The binder, a minibinder of two helices, covers a surface of strands and loops on PCu(A)C, a copper chaperone from Nocardioides. All structures and outcomes here are computed predictions, and none has been tested by experiment.

Target sequence, possibly a single domain: MNVRRRLTTAAVALTLPVLTAGLSGCGFDAPTDQRYNPTVGVNAQDGDVDALNVLIVSATPGSGTLVATFANNNQDEGDGLSGITGRGVQVELGDQVDIPAGGVLTVDDGSATVTGDRVESGNFVPLTITFDNAEAVTLQAPVVPHSGPYEDVPVS

Starting binder: QSLREIIDRIYIILLFILYKQYDYDMNNGKYKKNKKKQRRRIQRFHVKQAKLYRYYKRLKKLLR

This is the structural model for those sequences.
Amino acid sequence: MNVRRRLTTAAVALTLPVLTAGLSGCGFDAPTDQRYNPTVGVNAQDGDVDALNVLIVSATPGSGTLVATFANNNQDEGDGLSGITGRGVQVELGDQVDIPAGGVLTVDDGSATVTGDRVESGNFVPLTITFDNAEAVTLQAPVVPHSGPYEDVPVS
Amino acid sequence: QSLREIIDRIYIILLFILYKQYDYDMNNGKYKKNKKKQRRRIQRFHVKQAKLYRYYKRLKKLLR
């Protein structure tokens, strides 16, 4: 009896060379329906701090919590979240706002609350995110349901 | 054709590979039981994509 580690998934390992050859064709394997699309949250990468996969998780219309990753591209100087504002919403940040030099801050623990009439799954909320040092960024944050990867994110 | 154009093509290929690796990891069911691990995989993808974009921009700037 042999333990066979070569599964049908071995064909997946062979797709890397094929992906290179398929550049001229439409090589994307994204279905038209909902996927774990990298753009579910939105990104802003024009300043020293990248705001990545920014979204709002909402279980009940009118309230939600921010989910985001902030990556500091300044290797020498730390930064921090100084505020988040948006028309028609109120955002209260938690205690953890420091973004280490060359490091990241992850916000997904329910500590950043977002309230307002626009905070309803399916909507977009315009946010302005300000930092201690980096240039502010603006983006349209999608509001997503309390499900899937975000089903255990604490919500109010 | 030009060195800048070659760099653009390499960037697109590497970005596509990141997307396919992410898609494989998320569809394969490995993280379905642990949502926090799913979120960390999503986070790693976005951080890698952001770093790739920065290296691409930096290299393009050096070719000026």
């Amino acid at each position: 009896m042999n333990v066979r580690r070569r599964l049908t998934t071995a064909a997946v390992a062979l797709t890397l060379p094929v992906l290179t050859a398929g550049l001229s064709g439409c090589g994307f394997d994204a279905p038209t329906d909902q996927r774990y699309n990298p753009t579910v949250g939105v990104n802003a990468q024009d300043g020293d701090v990248d705001a990545l996969n920014v979204l709002i998780v909402s279980a009940t219309p009118g309230s939600g919590t921010l989910v985001a990753t902030f990556a500091n591209n300044n290797q020498d100087e730390g930064d921090g979240l100084s505020g988040i504002t948006g028309r028609g919403v109120q955002v209260e940040l938690g205690d953890q706002v420091d973004i280490p030099a060359g490091g990241v801050l992850t916000v997904d623990d329910g500590s950043a609350t977002v309230t307002g009439d626009r905070v309803e799954s399916g909507n977009f909320v315009p946010l302005t995110i300000t930092f201690d040092n980096a240039e502010a960024v603006t983006l349209q944050a999608p509001v997503v349901p309390h499900s899937g990867p975000y089903e255990d994110v604490p919500v109010s | 054709q030009s060195l800048r154009e070659i760099i653009d093509r390499i960037y697109i290929i590497l970005l596509f590979i990141l997307y396919k690796q992410y898609d494989y990891d998320m569809n394969n069911g490995k993280y379905k039981k642990n949502k926090k691990k799913q979120r960390r995989r999503i986070q790693r993808f976005h951080v890698k994509q952001a770093k790739l974009y920065r290296y691409y921009k930096r290299l393009k700037k050096l070719l000026r």

Each mutant is compared with the parent, the best design up to that point. Swaps always refer to binder residues.

## Mutant 1

Problem: What does F16I, in the first helix, do?

Solution: It underperforms badly in silico. Isoleucine rests against target F28 just as phenylalanine does, so the contacts leave the large drop unexplained.

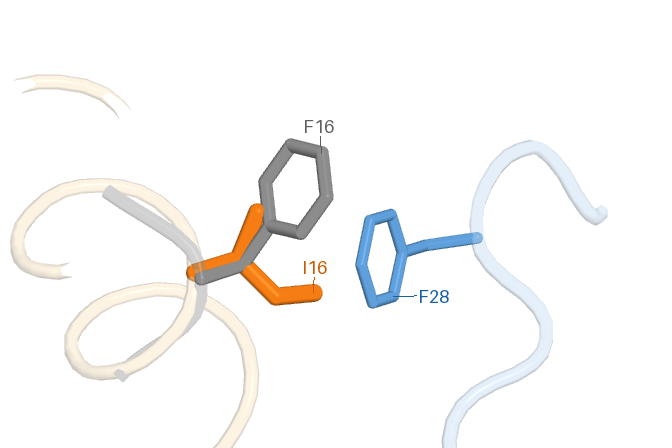
F16I near target F28, with the old binder laid onto the new pose; close-ups show old side chains in gray, new ones in orange and target residues in blue. Throughout, dashed lines are the polar contacts of just the one model drawn; some don't hold up in repeat predictions, and the text doesn't count them.

## Mutant 2

Problem: How does H46Y, in the second helix, fare?

Solution: It comes out behind in the prediction. Tyrosine keeps histidine's packing on target L52 and N53, reaches N43 and hydrogen-bonds to the T39 backbone. Binder R54 also gains a bond to the target's Q45 backbone. The pose shifts, however, so the larger ring may fit only by displacing the helix.

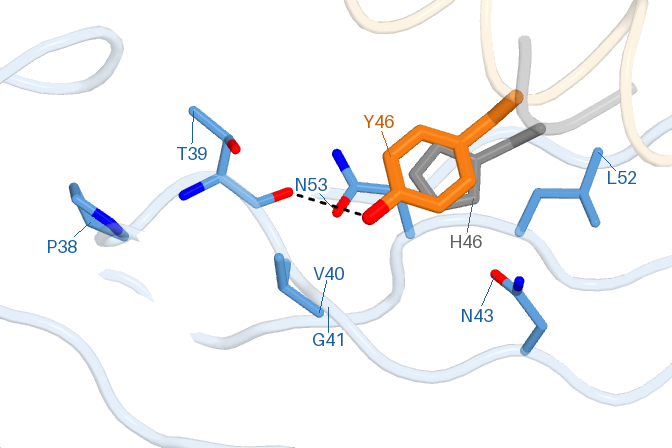
H46Y among target T39, N43, L52 and N53.

## Mutant 3

Problem: Can lysine stand in for arginine in R54K?

Solution: The mutant is expected to be a much weaker binder. Lysine keeps the salt bridge to target D50 but trades a hydrogen bond with N73 for one with the Q45 backbone. The binder moves, its Q43 and H46 losing their packing on target T69 and L52. Arginine's broad, forked tip probably matters beyond its charge.

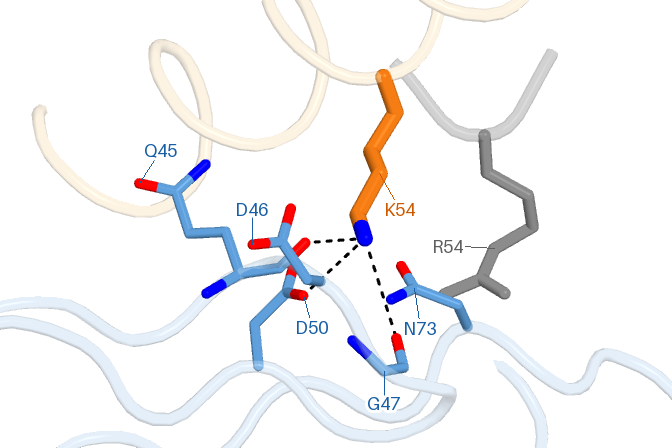
R54K with target Q45, D50 and N73.

## Mutant 4

Problem: What follows from F16V?

Solution: It underperforms in silico. Valine loses steady contact with target F28. That hardly explains the result, since isoleucine keeps the contact and fares worse still.

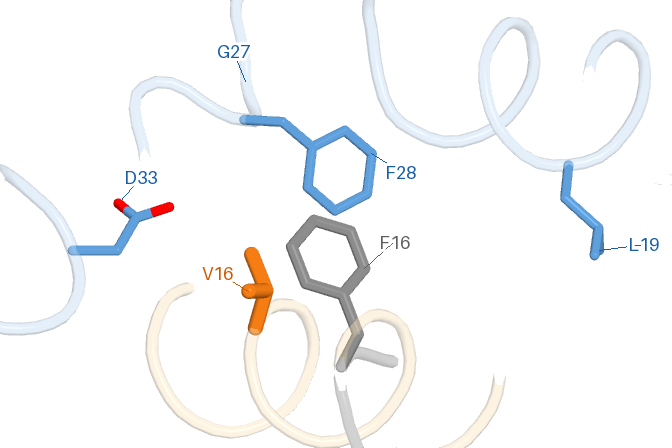
F16V near target L19 and F28.

## Mutant 5

Problem: How does Y19E+Y22W, in the first helix, compare?

Solution: It falls far behind in the prediction. Both tyrosines lie against target P38 in the parent. In the shifted pose, glutamate only grazes target P31 and tryptophan finds no lasting partner. Aromatic rings stack well on proline, so losing that cover may be the cost, though neither swap is tested alone.

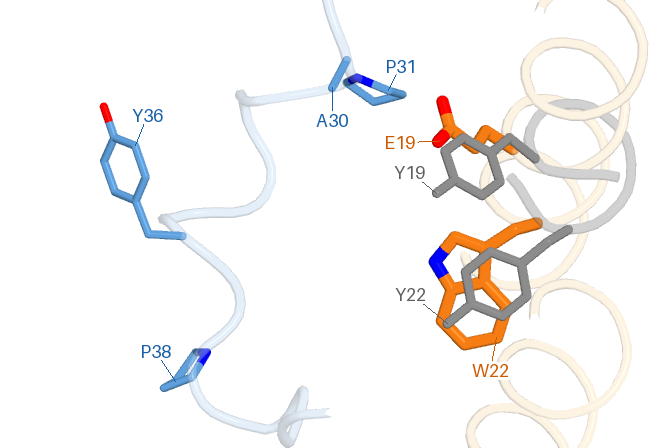
Y19E+Y22W near target P31, Y36 and P38.

## Mutant 6

Problem: What happens when F16Y+Y19F moves a hydroxyl between rings?

Solution: A much weaker binder is expected. Binder F19 still meets target P38, but Y16 lets go of target F28. The pose changes, and binder Q43 loses its packing on target T69 and its hydrogen bond to T106. Either swap could be responsible.

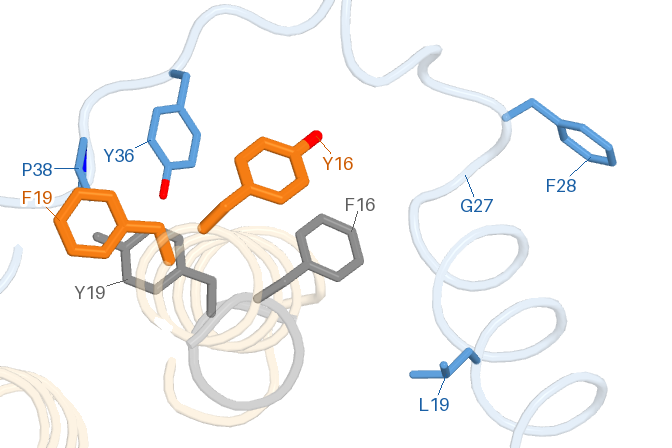
F16Y+Y19F near target F28, Y36 and P38.

## Mutant 7

Problem: What is the effect of K35R, early in the second helix?

Solution: It comes out behind in the prediction. Arginine keeps lysine's contacts with target G148, P149, E151 and D152, adding a salt bridge to E151 and a hydrogen bond to the G148 backbone. The contacts do not account for the loss: extra bonds need not mean a better design.

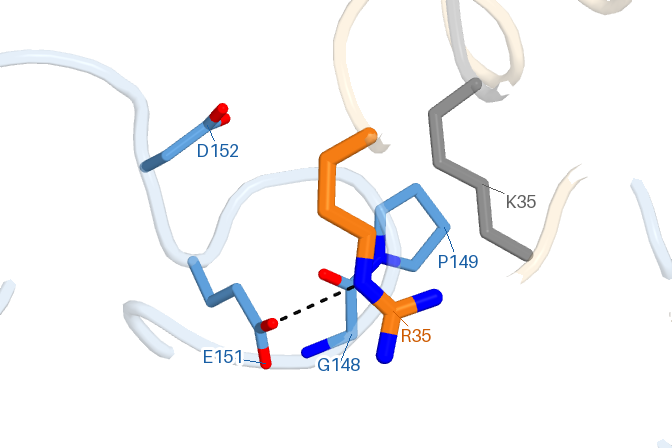
K35R beside target G148, P149, E151 and D152.

## Mutant 8

Problem: How does K35P+F45H fare?

Solution: It underperforms by a wide margin in silico. Proline loses target G148, and histidine gives up phenylalanine's packing on target P38. As the binder shifts, its Y19 gains target Y36, but its Q43 and H46 leave target T69, T106 and L52. Proline may strain the helix, or the polar ring may suit P38 poorly; the pair cannot separate these ideas.

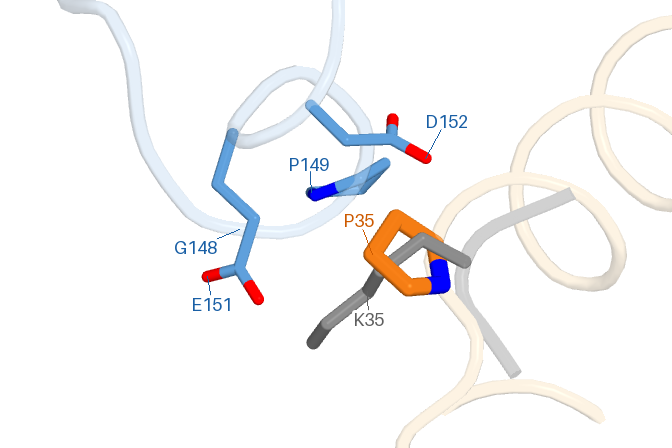
K35P near target G148, P149, E151 and D152, with the old binder laid onto the new pose.

## Mutant 9

Problem: What does R39K, in the second helix, do?

Solution: The mutant is expected to bind far more weakly, and it cannot be placed reliably on the target. The parent's arginine forms salt bridges with target D108 and D152, hydrogen-bonds to the P149 backbone and lies against P149, Y150 and V153. Lysine's single amino group probably cannot span this network.

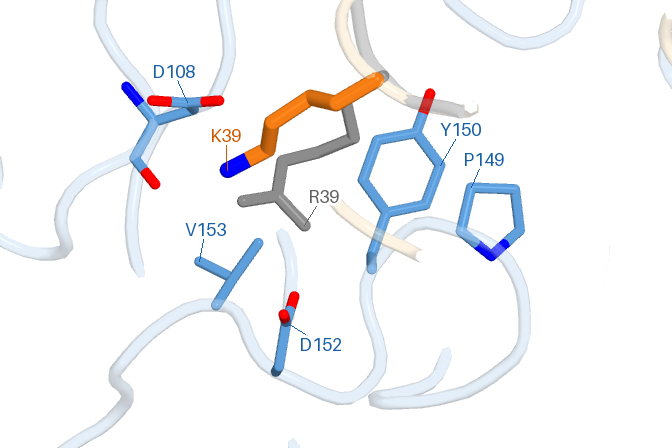
R39K laid onto the parent's pose, with target D108, P149, Y150, D152 and V153.

## Mutant 10

Problem: How does I17E, in the first helix, compare?

Solution: It underperforms in silico. Neither residue touches the target consistently, although the pose moves and binder Y19 picks up target Y36. The contacts offer no clear cause.

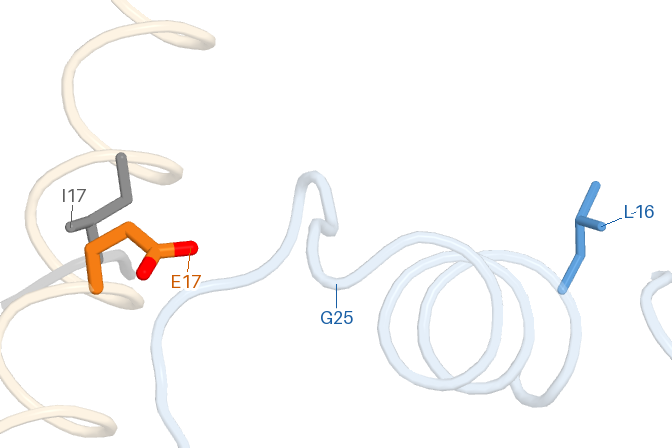
I17E near target L16 and G25.

## Mutant 11

Problem: What follows from the charge reversal R54D?

Solution: It lands far behind in the prediction, with no dependable pose. Arginine pairs with target D50 and hydrogen-bonds to N73, whereas a short aspartate would likely repel D50. Together with R54K, this suggests a need for arginine itself.

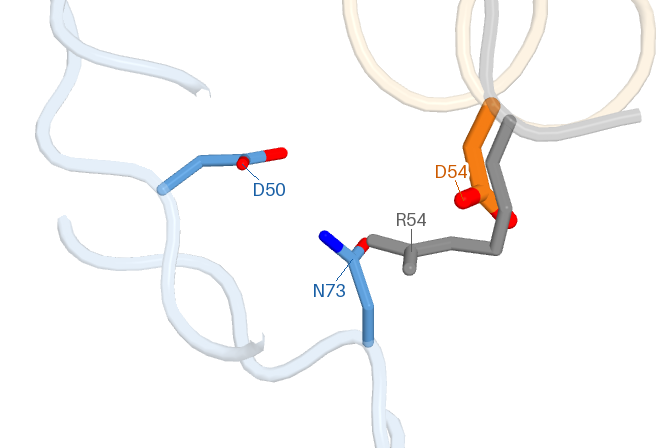
R54D with target D50 and N73.

## Mutant 12

Problem: What does N34D+R40E, in the connecting loop and second helix, do?

Solution: It draws about level in the prediction. Position 34 makes no steady contact either way, while glutamate gives up binder R40's salt bridge to target D108. That bridge seems dispensable, perhaps because binder R39 also pairs with D108.

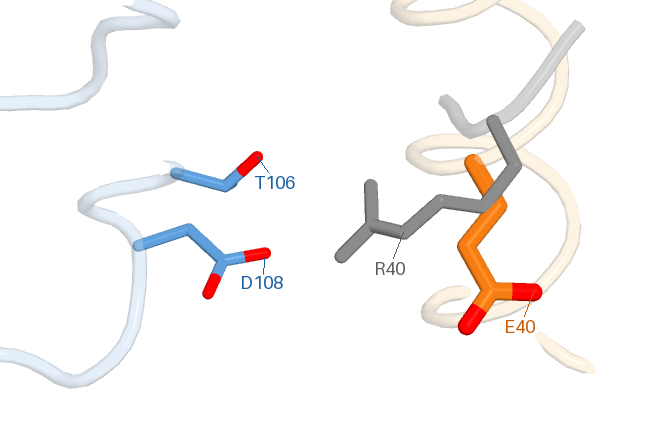
R40E near target T106 and D108.

## Mutant 13

Problem: How does Q49D+A50S, in the second helix, fare?

Solution: It is expected to be a far weaker binder, and its placement is uncertain. In the parent, Q49 brushes target N43 and A50 sits against target L52. Serine may suit that leucine poorly, or aspartate may be unwelcome near target D50, but neither swap is isolated.

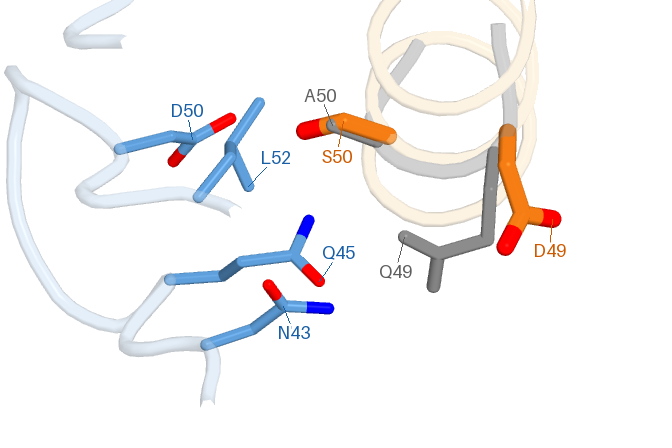
Q49D+A50S laid onto the parent's pose, with target N43, Q45, D50 and L52.

## Mutant 14

Problem: What happens with I13R+F16D, in the first helix?

Solution: It outperforms the parent in silico and becomes the new parent. Packing on target L23 and F28 disappears, and neither charged residue finds a steady partner. In the shifted pose, binder Y19 and K35 also lose target P38 and D152. The contacts explain no gain and neither swap can claim it alone, but the packing on L23 and F28 appears unnecessary.

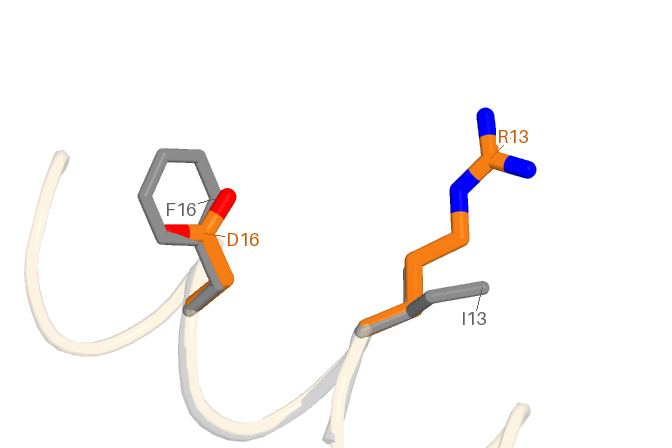
I13R+F16D with the old binder laid onto the new pose and no target residue near enough to draw.

## Mutant 15

Problem: What does K20M, in the first helix, do to the new parent?

Solution: The prediction is essentially unchanged, and the parent stays. Neither side chain holds on to the target. A shift returns binder Y19 to target P38 and binder K35 to target D152, without evident benefit.

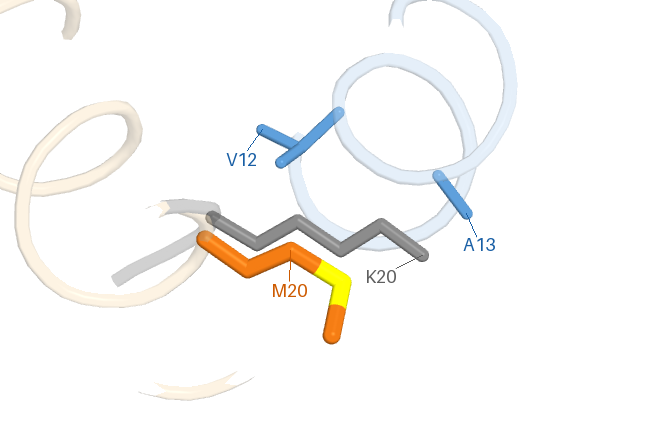
K20M near target V12 and A13, with the old binder laid onto the new pose.

## Mutant 16

Problem: How does Y24E+R39T, one swap in each helix, compare?

Solution: It underperforms heavily in silico. Position 24 has no steady contact before or after, but threonine loses arginine's whole network around target D108, P149 and D152, and the binder docks differently. Given R39K, the missing arginine is the likelier cause, though Y24E may contribute.

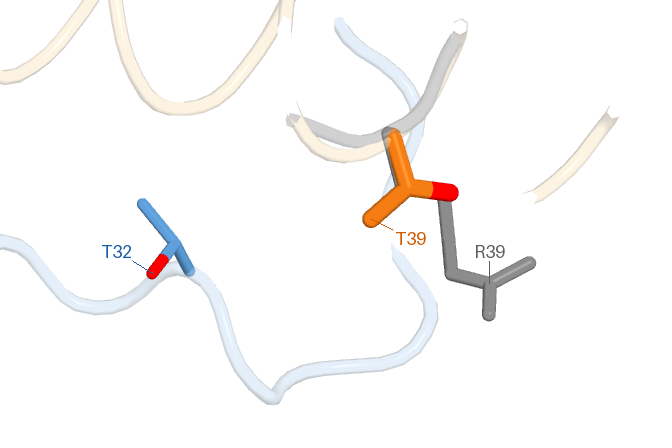
R39T near target T32, with the old binder laid onto the new pose.

## Mutant 17

Problem: What is the effect of H46N?

Solution: It comes out ahead in the prediction and is carried forward. In this parent, histidine touches target L52 and N53 and hydrogen-bonds to T39. Asparagine keeps only L52 and N53, but the pose adjusts so that binder I42 meets target T39 and binder Y19 regains target P38. Since bulky tyrosine does worse than histidine, a smaller side chain may let the helix seat better.

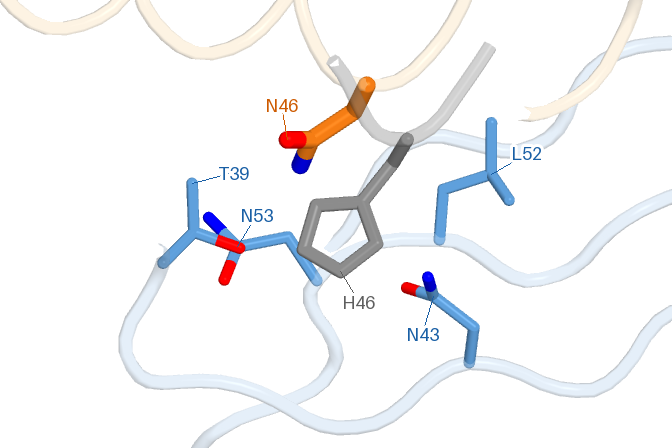
H46N among target T39, N43, L52 and N53.

## Mutant 18

Problem: What follows from Q49K?

Solution: It performs on a par in silico and is not kept. Glutamine skims target Y36, N37 and N43, and lysine skims only N37. The pose shifts and binder N46 loses target N53. Position 49 seems to contribute little directly.

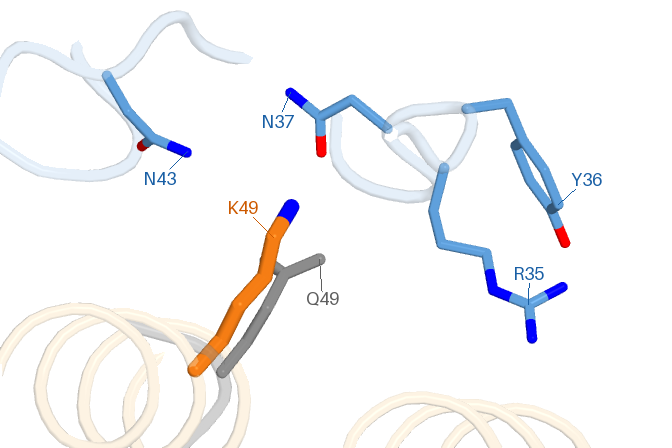
Q49K near target Y36, N37 and N43.

## Mutant 19

Problem: How does Y53R, in the second helix, fare?

Solution: It is expected to bind about as well as the parent, which stays. Arginine turns a glancing contact with target Q45 into a hydrogen bond, and a shift brings binder I12, L15 and D16 against target Y36. Meanwhile binder Y19 loses its bond to the Y36 backbone and binder N46 leaves target N53, so gains and losses may cancel.

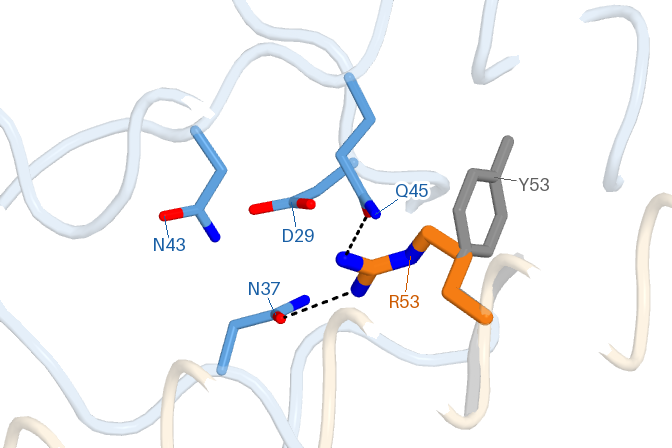
Y53R near target N37, N43 and Q45, with the old binder laid onto the new pose.

## What the target wants

The best design carries I13R+F16D+H46N. It comes out far ahead of the start in the prediction, with a confidently modelled interface.

Final binder: QSLREIIDRIYIRLLDILYKQYDYDMNNGKYKKNKKKQRRRIQRFNVKQAKLYRYYKRLKKLLR

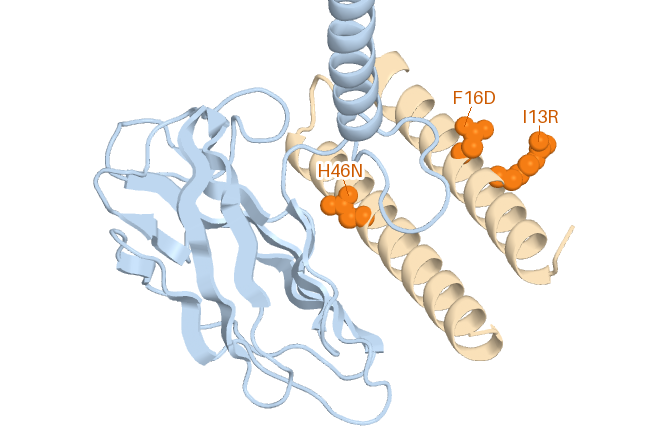
The final complex, with the target pale blue, the binder pale orange and the side chains changed by I13R+F16D+H46N as orange spheres.

The predictions favor a binder held chiefly by its second helix, with arginine at 39 to bridge target D108 and D152 and arginine at 54 to engage target D50 and N73. Between them, they favor a compact polar residue at 46, against target L52 and N53. Binder Q43 hydrogen-bonds to target T69 and T106; it is never swapped, but several of the poorest mutants disturb its contacts.

Binder Y19, Y22 and F45 cover target P38, and A50 meets target L52. Keeping those rings and that small nonpolar side chain looks prudent, though they are tested only in paired swaps. Against the target's P149 loop, lysine is preferred at 35. Positions 20, 34, 40, 49 and 53 tolerate some change, and charged residues at 13 and 16 together do better than the original hydrophobic pair.

The predictions argue against replacing arginine at 39 or 54, even with lysine, against a bulky ring at 46, and against judging a swap only by the contacts it adds.